# Redesigning a nanobody against a GCN5-related N-acetyltransferase

The target is a GCN5-related N-acetyltransferase from Nitrosotenuis.

Target sequence: MNAILELLVELGRPAPANKSEKIRFEKMIVAYISNKDKMLLVARENSKIVGLVSIVLMDRLNQVGKEMYIPELIVSSKYRGRGVGRKLVNQCVKIAKSNNCFRIRLESGYARTSSHKFYKKLGFEDYALTFKKILG

Starting nanobody sequence: QVQLVETGGGLVQPGGSLKLSCAASGSTISDYQMGWYRQAPGKQRELVATMIGGEIIISEDSVKGRFTISRDNAKNTVYLQMNSLKPEDTAVYYCNARSLRRIRVQYWGQGTQVTVSS

The predicted pose of the binder on its target:
């Protein structure tokens, strides 16, 4: 559990401010892995969790098959450049094919230029703009 | 398809221990995310423990440090070691195999009763 939380913080998710918030985040992860449309995969090196990818299968209106969405993909900065990210993405592709997905979709912020190169090398394309509206 | 058979349930006194076994047949457990769930009378079935890439995930603080999930790929079997048992651990315990290839596909055992009573 702690290794997963640390990777999510490295990705940019909030760190828990106290024990109560840590318990809440752990429950969110448990709910995620218990959801029939979601899965969390981890990568190990020397018995250490060094990367993770989260997936969601979504229905799209009038599309045959599912869309796989990847909200989180992170490899520990200490283990980058060793093919860990490629292994995780390749596993997502296998799962997507096995689940009759017509595509995999994700978002990568404008400043993440190395991530953009990584995804393009793996056969992804930058095909659309994404928009957000902060609610608060 | 995979078939799951749980064993090792029973009556135990508070503070006691049980080791549940889940024997799988029809497929190898390495193709599945294996987990243990429980259902107490009048309650919904809840995740107790699972393994993700060899990482043990325990769902509830009340069982942390007391329960451990493990597997033996050669025996195609998953275990739940339950220590320091309490009356609130009384439930039917179910083995679950979630397909790593078809993530909406999962299989359940018939369950094994665990009763913690003095």

All structures and changes in binding described here are predicted by computation, and none has been measured.

## Design 1: Ile52→Val + Ile103→Gln

In the binder's CDR2 loop, Ile52 rests against target Ile33, Leu40 and Val42. In CDR3, Ile103 contacts target Lys38, Met39 and Leu57, and its backbone hydrogen-bonds to target Asn99.

Computed binding goes down sharply, and no reliable complex is predicted. Both mutations may weaken hydrophobic packing, but their effects cannot be separated.

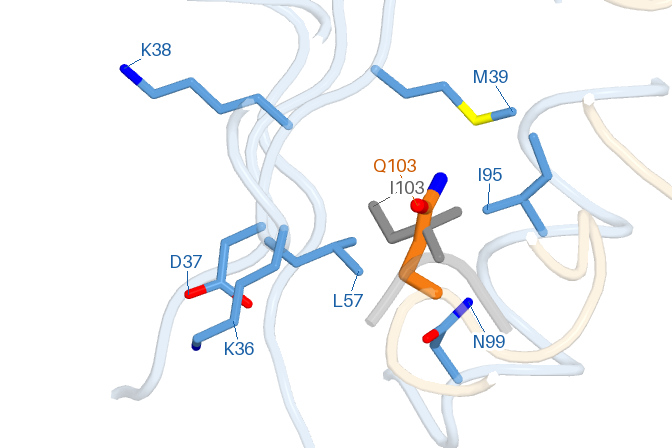
Ile103→Gln, with the old side chain gray, the new one orange and target residues, including Met39 and Leu57, blue. Dashes in these pictures mark polar contacts in a single prediction; the text goes by what most predictions agree on, which may be fewer bonds.

## Design 2: Gly54→Lys + Arg101→Thr + Arg102→Thr

Binder Gly54 grazes target Arg44. In CDR3, the Arg101 backbone bonds to target Asn99, while Arg102 brushes target Ser98 and Asn99.

Computed binding goes down. Lys54 leans on target Arg44, and the threonines preserve the arginines' contacts. The cost may lie nearby: binder Leu100 loses its packing against target Met39, and binder Arg104 its salt bridge to target Asp59.

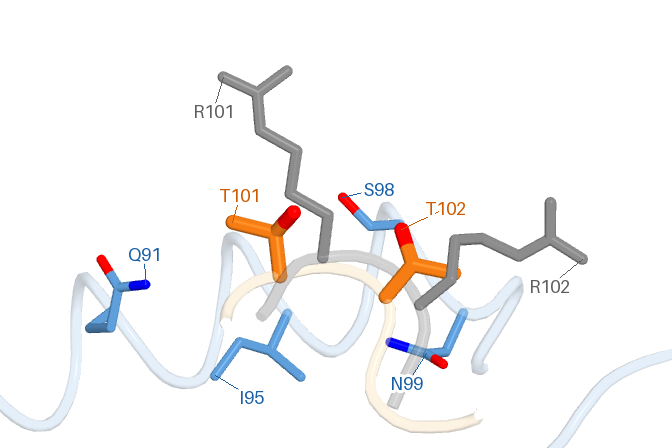
Arg101→Thr + Arg102→Thr beside target Ser98 and Asn99.

## Design 3: Gly53→Gln + Glu55→Asp + Arg102→Gln

In CDR2, the Gly53 backbone bonds to target Arg44, while Glu55 bonds to the target's Met1 backbone and touches its Ile49. Binder Arg102 makes only glancing contact.

Computed binding goes up, and this design becomes the template for further mutations. Gln53 lies against target Leu41 and Val42, hydrogen-bonding to the latter's backbone, and Asp55 forms a salt bridge with target Arg44. Binder Ile56 and Ile58 gain packing as Ile52, Ser59 and Leu100 lose some. Since Gln102 remains peripheral, the reorganized CDR2 contacts are the likelier explanation.

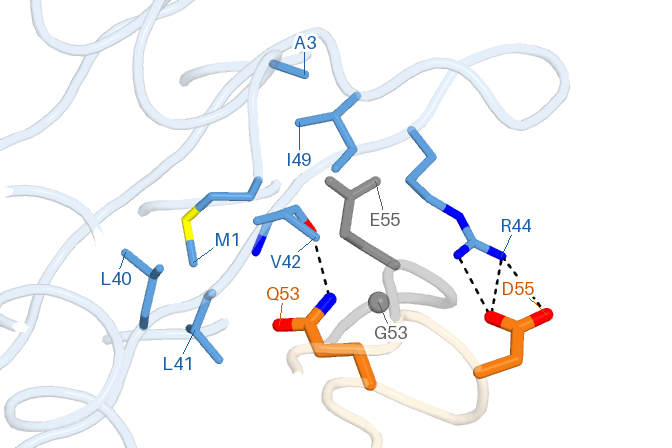
Gly53→Gln + Glu55→Asp with target Leu41, Val42 and Arg44.

## Design 4: Gln53→Glu + Arg98→Ser + Ser99→Lys

Binder Gln53 bonds to the target's Val42 backbone. In CDR3, Arg98 hydrogen-bonds to the backbone of target Ile33, Asn35, Lys36 and Lys38, and Ser99 skims target Met39.

Computed binding goes far down, leaving no dependable pose. Lost hydrogen bonds are a plausible cause: serine lacks arginine's reach, and charged glutamate lacks glutamine's donor group.

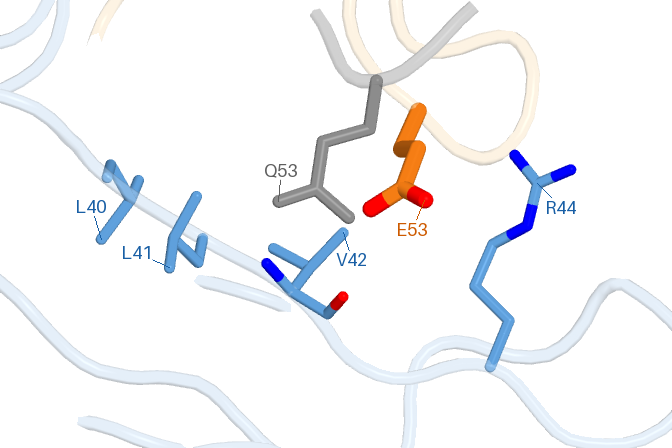
Gln53→Glu, overlaid on the template's pose, near target Leu41 and Val42.

## Design 5: Arg98→Pro + Leu100→Ile + Arg101→Asp

Binder Arg98 holds the target backbone where a helix ends, Leu100 lightly touches target Met39 and Ile95, and the Arg101 backbone bonds to target Asn99.

Again computed binding goes down steeply, with the binder's placement uncertain. Proline cannot supply arginine's hydrogen bonds and may distort CDR3, although the other mutations could contribute.

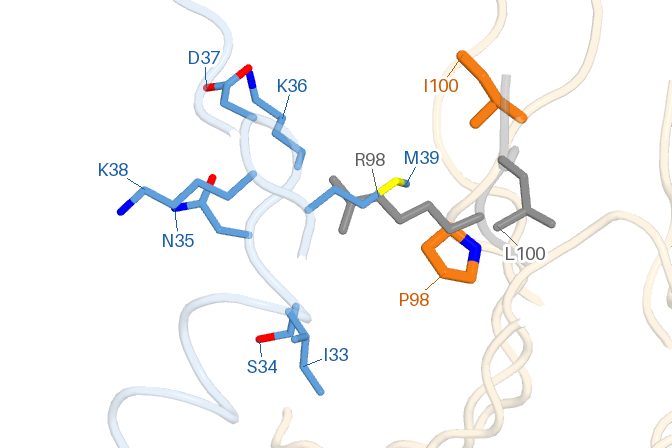
Arg98→Pro + Leu100→Ile, overlaid on the template's pose, beside target Ile33 through Met39.

## Design 6: Gln33→Asn + Ser59→Thr

Gln33, in the binder's CDR1, bonds to the backbone of target Ile33. Ser59, in CDR2, just reaches target Val30.

Computed binding goes up, and both mutations enter the template. Neither new residue contacts the target steadily, but binder Asp61 now meets target Ile23, and binder Ile103 adds target Asp37 and Ile95. The benefit may be indirect, through a shift in how the nanobody sits.

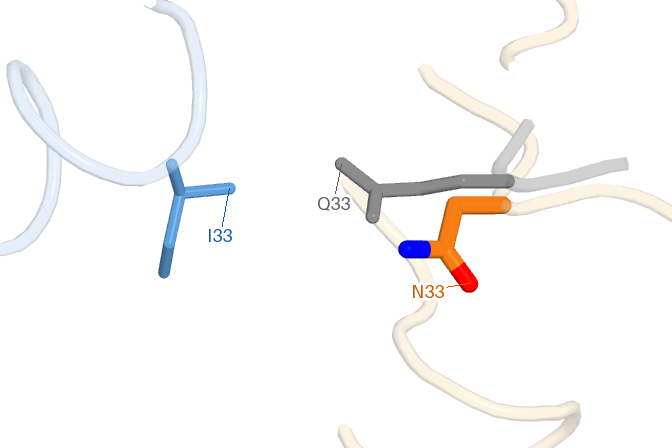
Gln33→Asn near target Ile33.

## Design 7: Gln53→Ala + Gln106→Asp

Binder Gln53 engages target Leu41 and the Val42 backbone, whereas Gln106, in CDR3, only grazes target Lys36.

The pair sends computed binding far down, and no reliable pose emerges. Removing the Gln53 amide seems the likelier cause, though an effect of Asp106 cannot be excluded.

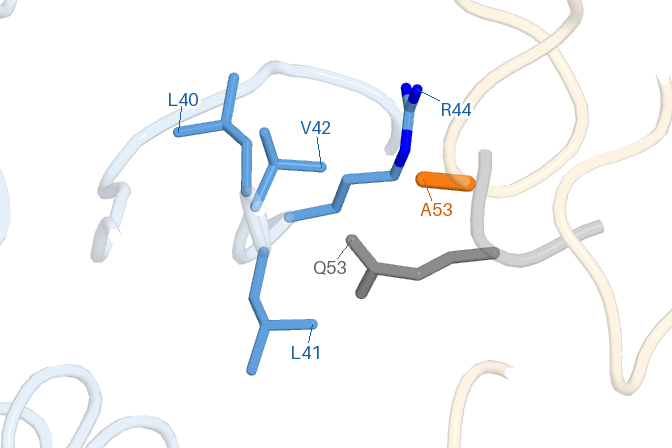
Gln53→Ala beside target Leu40, Leu41, Val42 and Arg44.

## Design 8: Gly54→Asn + Ser99→Asn + Arg101→Leu

Binder Gly54 has no lasting contact, Ser99 skims target Met39, and Arg101 bonds through its backbone to target Asn99.

Computed binding goes up, making this the template. Leu101 keeps the backbone bond and packs against target Lys94, while binder Arg98 regains contact with target Met39. The new asparagines add no contacts themselves. Leucine may suit the hydrocarbon stretch of the lysine side chain, but it is not tested alone.

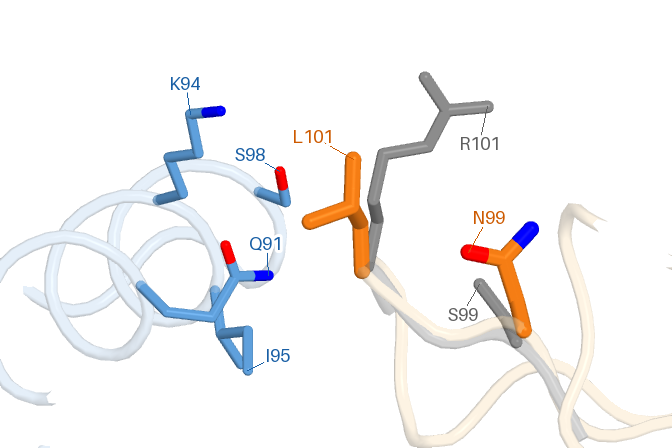
Arg101→Leu + Ser99→Asn with target Gln91, Lys94, Ile95 and Ser98.

## Design 9: Asn33→Ala + Ile58→Val + Leu100→Phe

Binder Ile58 nestles against target Met1 and Ile33. Binder Asn33 and Leu100 both brush target Met39, and Leu100 also grazes target Ile95.

Here computed binding goes down markedly. Val58 retains target Ile33 but loses Met1, Ala33 has no steady contact, and Phe100 gains nothing. Shortening residue 58 may matter, though these modest changes hardly explain so large a drop.

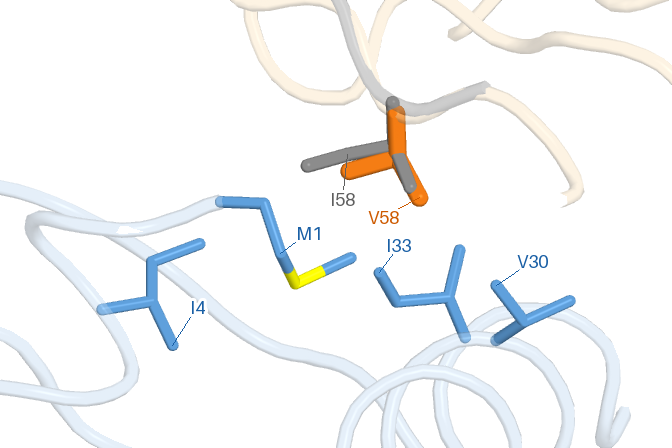
Ile58→Val among target Met1, Ile4, Val30 and Ile33.

## Design 10: Gln53→Phe + Leu101→Asp + Arg104→Gln

Binder Gln53 bonds to target Val42, and Leu101 rests on target Lys94. Arg104, in CDR3, forms a salt bridge with target Asp37, close to the target's positive Lys36 and Lys66.

Computed binding goes down sharply. Phe53 still touches target Leu41 but loses the hydrogen bond, and Gln104 trades the salt bridge for a hydrogen bond. These losses may outweigh a new salt bridge between Asp101 and target Lys94.

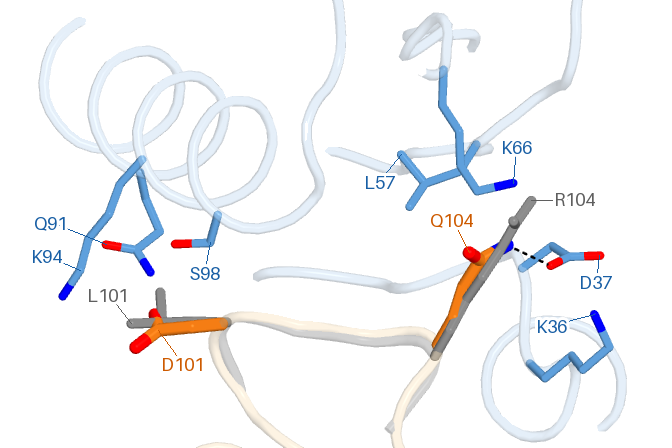
Arg104→Gln + Leu101→Asp with target Asp37, Lys66 and Lys94.

## Design 11: Gln53→Gly + Arg104→Ser

Binder Gln53 contacts target Leu41 and Val42, while Arg104 pairs with target Asp37 and lies along target Lys66.

Computed binding goes down by a wide margin. Gly53 makes no stable contact, and Ser104 hydrogen-bonds to target Asp37 and the Lys36 backbone. These bonds apparently cannot replace what the longer side chains supply.

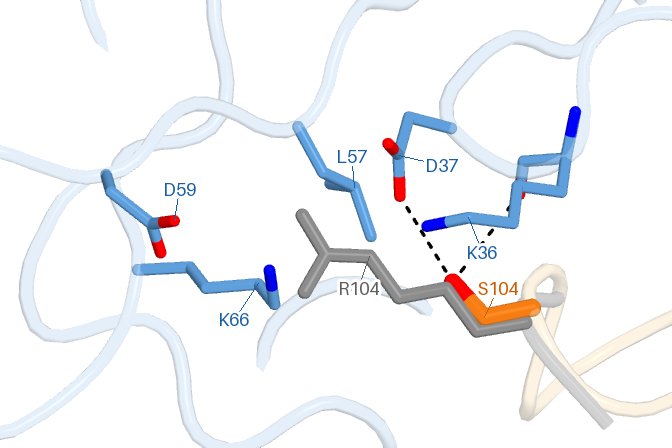
Arg104→Ser near target Lys36, Asp37 and Lys66.

## Design 12: Ile58→Phe + Arg98→His

Binder Ile58 touches target Met1 and Ile33, and Arg98 bonds to the target backbone between Ile33 and Lys38.

With these mutations, computed binding goes far down. Phe58 exchanges target Ile33 for Val30. His98 retains target Met39 but none of the backbone bonds, probably the greater loss.

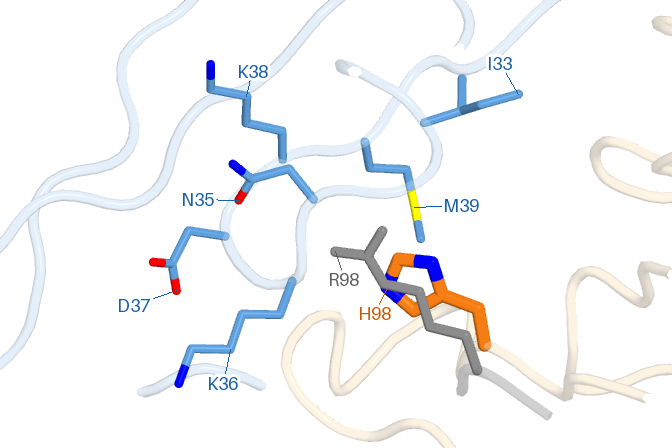
Arg98→His beside target Ile33 and Asn35 through Met39.

## Design 13: Ile52→Gly + Leu101→Lys

Binder Ile52 now only brushes target Ile33 and Leu40, while Leu101 contacts target Lys94 and Asn99.

Computed binding goes down steeply, without a trustworthy pose. Glycine may loosen CDR2, and Lys101 may repel target Lys94.

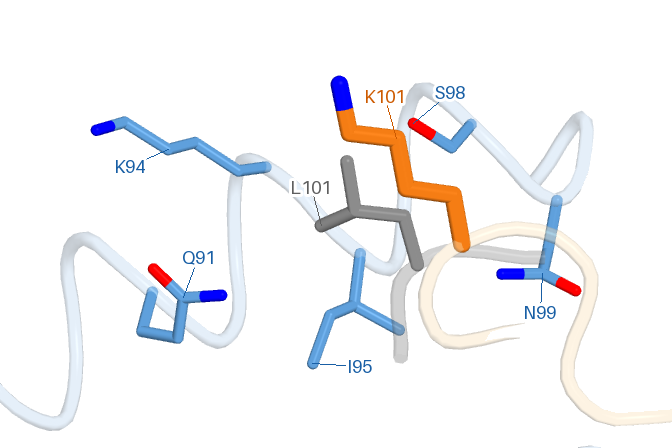
Leu101→Lys near target Lys94 and Asn99.

## Design 14: Leu101→Phe + Gln102→Ile + Arg104→Phe

Along CDR3, Leu101 meets target Lys94, Gln102 rests on target Ser98, and Arg104 pairs with target Asp37.

Computed binding goes down heavily, and the complex cannot be modelled confidently. The more hydrophobic loop gives up a charge pair and may fit this polar surface poorly.

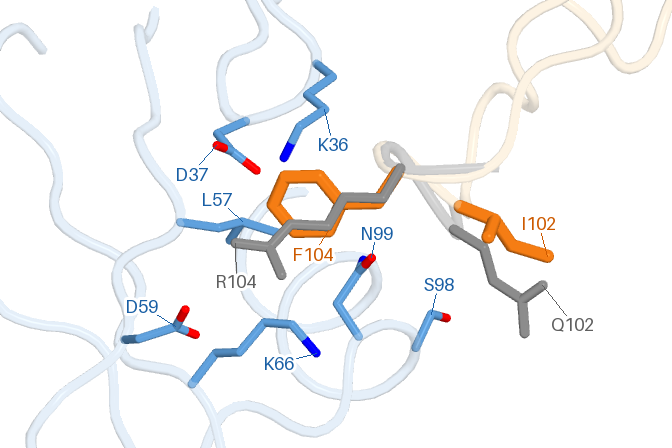
Arg104→Phe + Gln102→Ile, overlaid on the template's pose, with target Asp37, Lys66 and Ser98.

## Design 15: Thr50→Met + Leu100→Pro + Arg104→Lys

Binder Thr50, in CDR2, grazes target Ile33, Leu100 skims target Met39 and Ile95, and Arg104 pairs with target Asp37.

Computed binding goes far down. Lys104 preserves the salt bridge but loses packing against target Lys66, while Met50 and Pro100 remain marginal. Binder Gln53 and Arg98 also lose packing against target Leu41 and Met39, respectively, suggesting that both loops are disturbed.

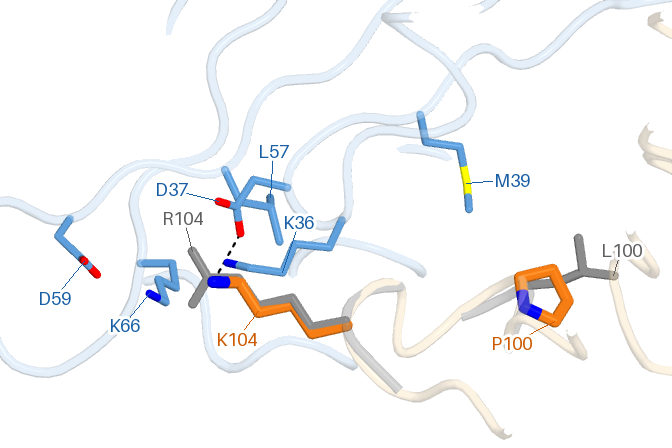
Arg104→Lys + Leu100→Pro with target Asp37, Met39 and Lys66.

## What the predictions favor

Design 8 is the best overall, with computed binding far above that of the starting nanobody. It carries Gln33→Asn + Gly53→Gln + Gly54→Asn + Glu55→Asp + Ser59→Thr + Ser99→Asn + Arg101→Leu + Arg102→Gln.

Final sequence: QVQLVETGGGLVQPGGSLKLSCAASGSTISDYNMGWYRQAPGKQRELVATMIQNDIIITEDSVKGRFTISRDNAKNTVYLQMNSLKPEDTAVYYCNARNLLQIRVQYWGQGTQVTVSS

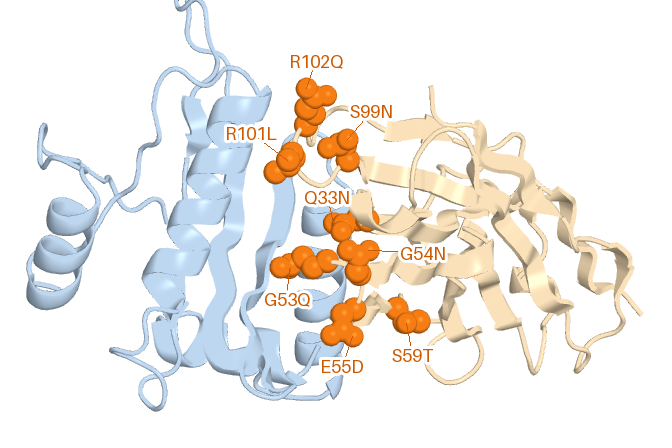
The final complex, with the target pale blue, the binder pale orange and mutated side chains as orange spheres.

Because every design combines mutations, preferences at single positions are inferences. In CDR2, the predictions favor glutamine at 53 to bond with the target's Val42 backbone, aspartate at 55 opposite target Arg44, and isoleucines at 56 and 58 against target Val42, Ile49, Met1 and Ile33.

In CDR3, they favor arginine at 98 to hold the backbone at the end of a target helix, leucine at 101 against target Lys94, isoleucine at 103 over target Met39 and Leu57, and arginine at 104 beside target Asp37. The backbone at 101 and 103 should stay within reach of target Asn99.

The predictions disfavor designs that replace binder Gln53, Arg98 or Arg104, even with similar residues, that shorten Ile52 or Ile58, or that place proline at 98 or 100.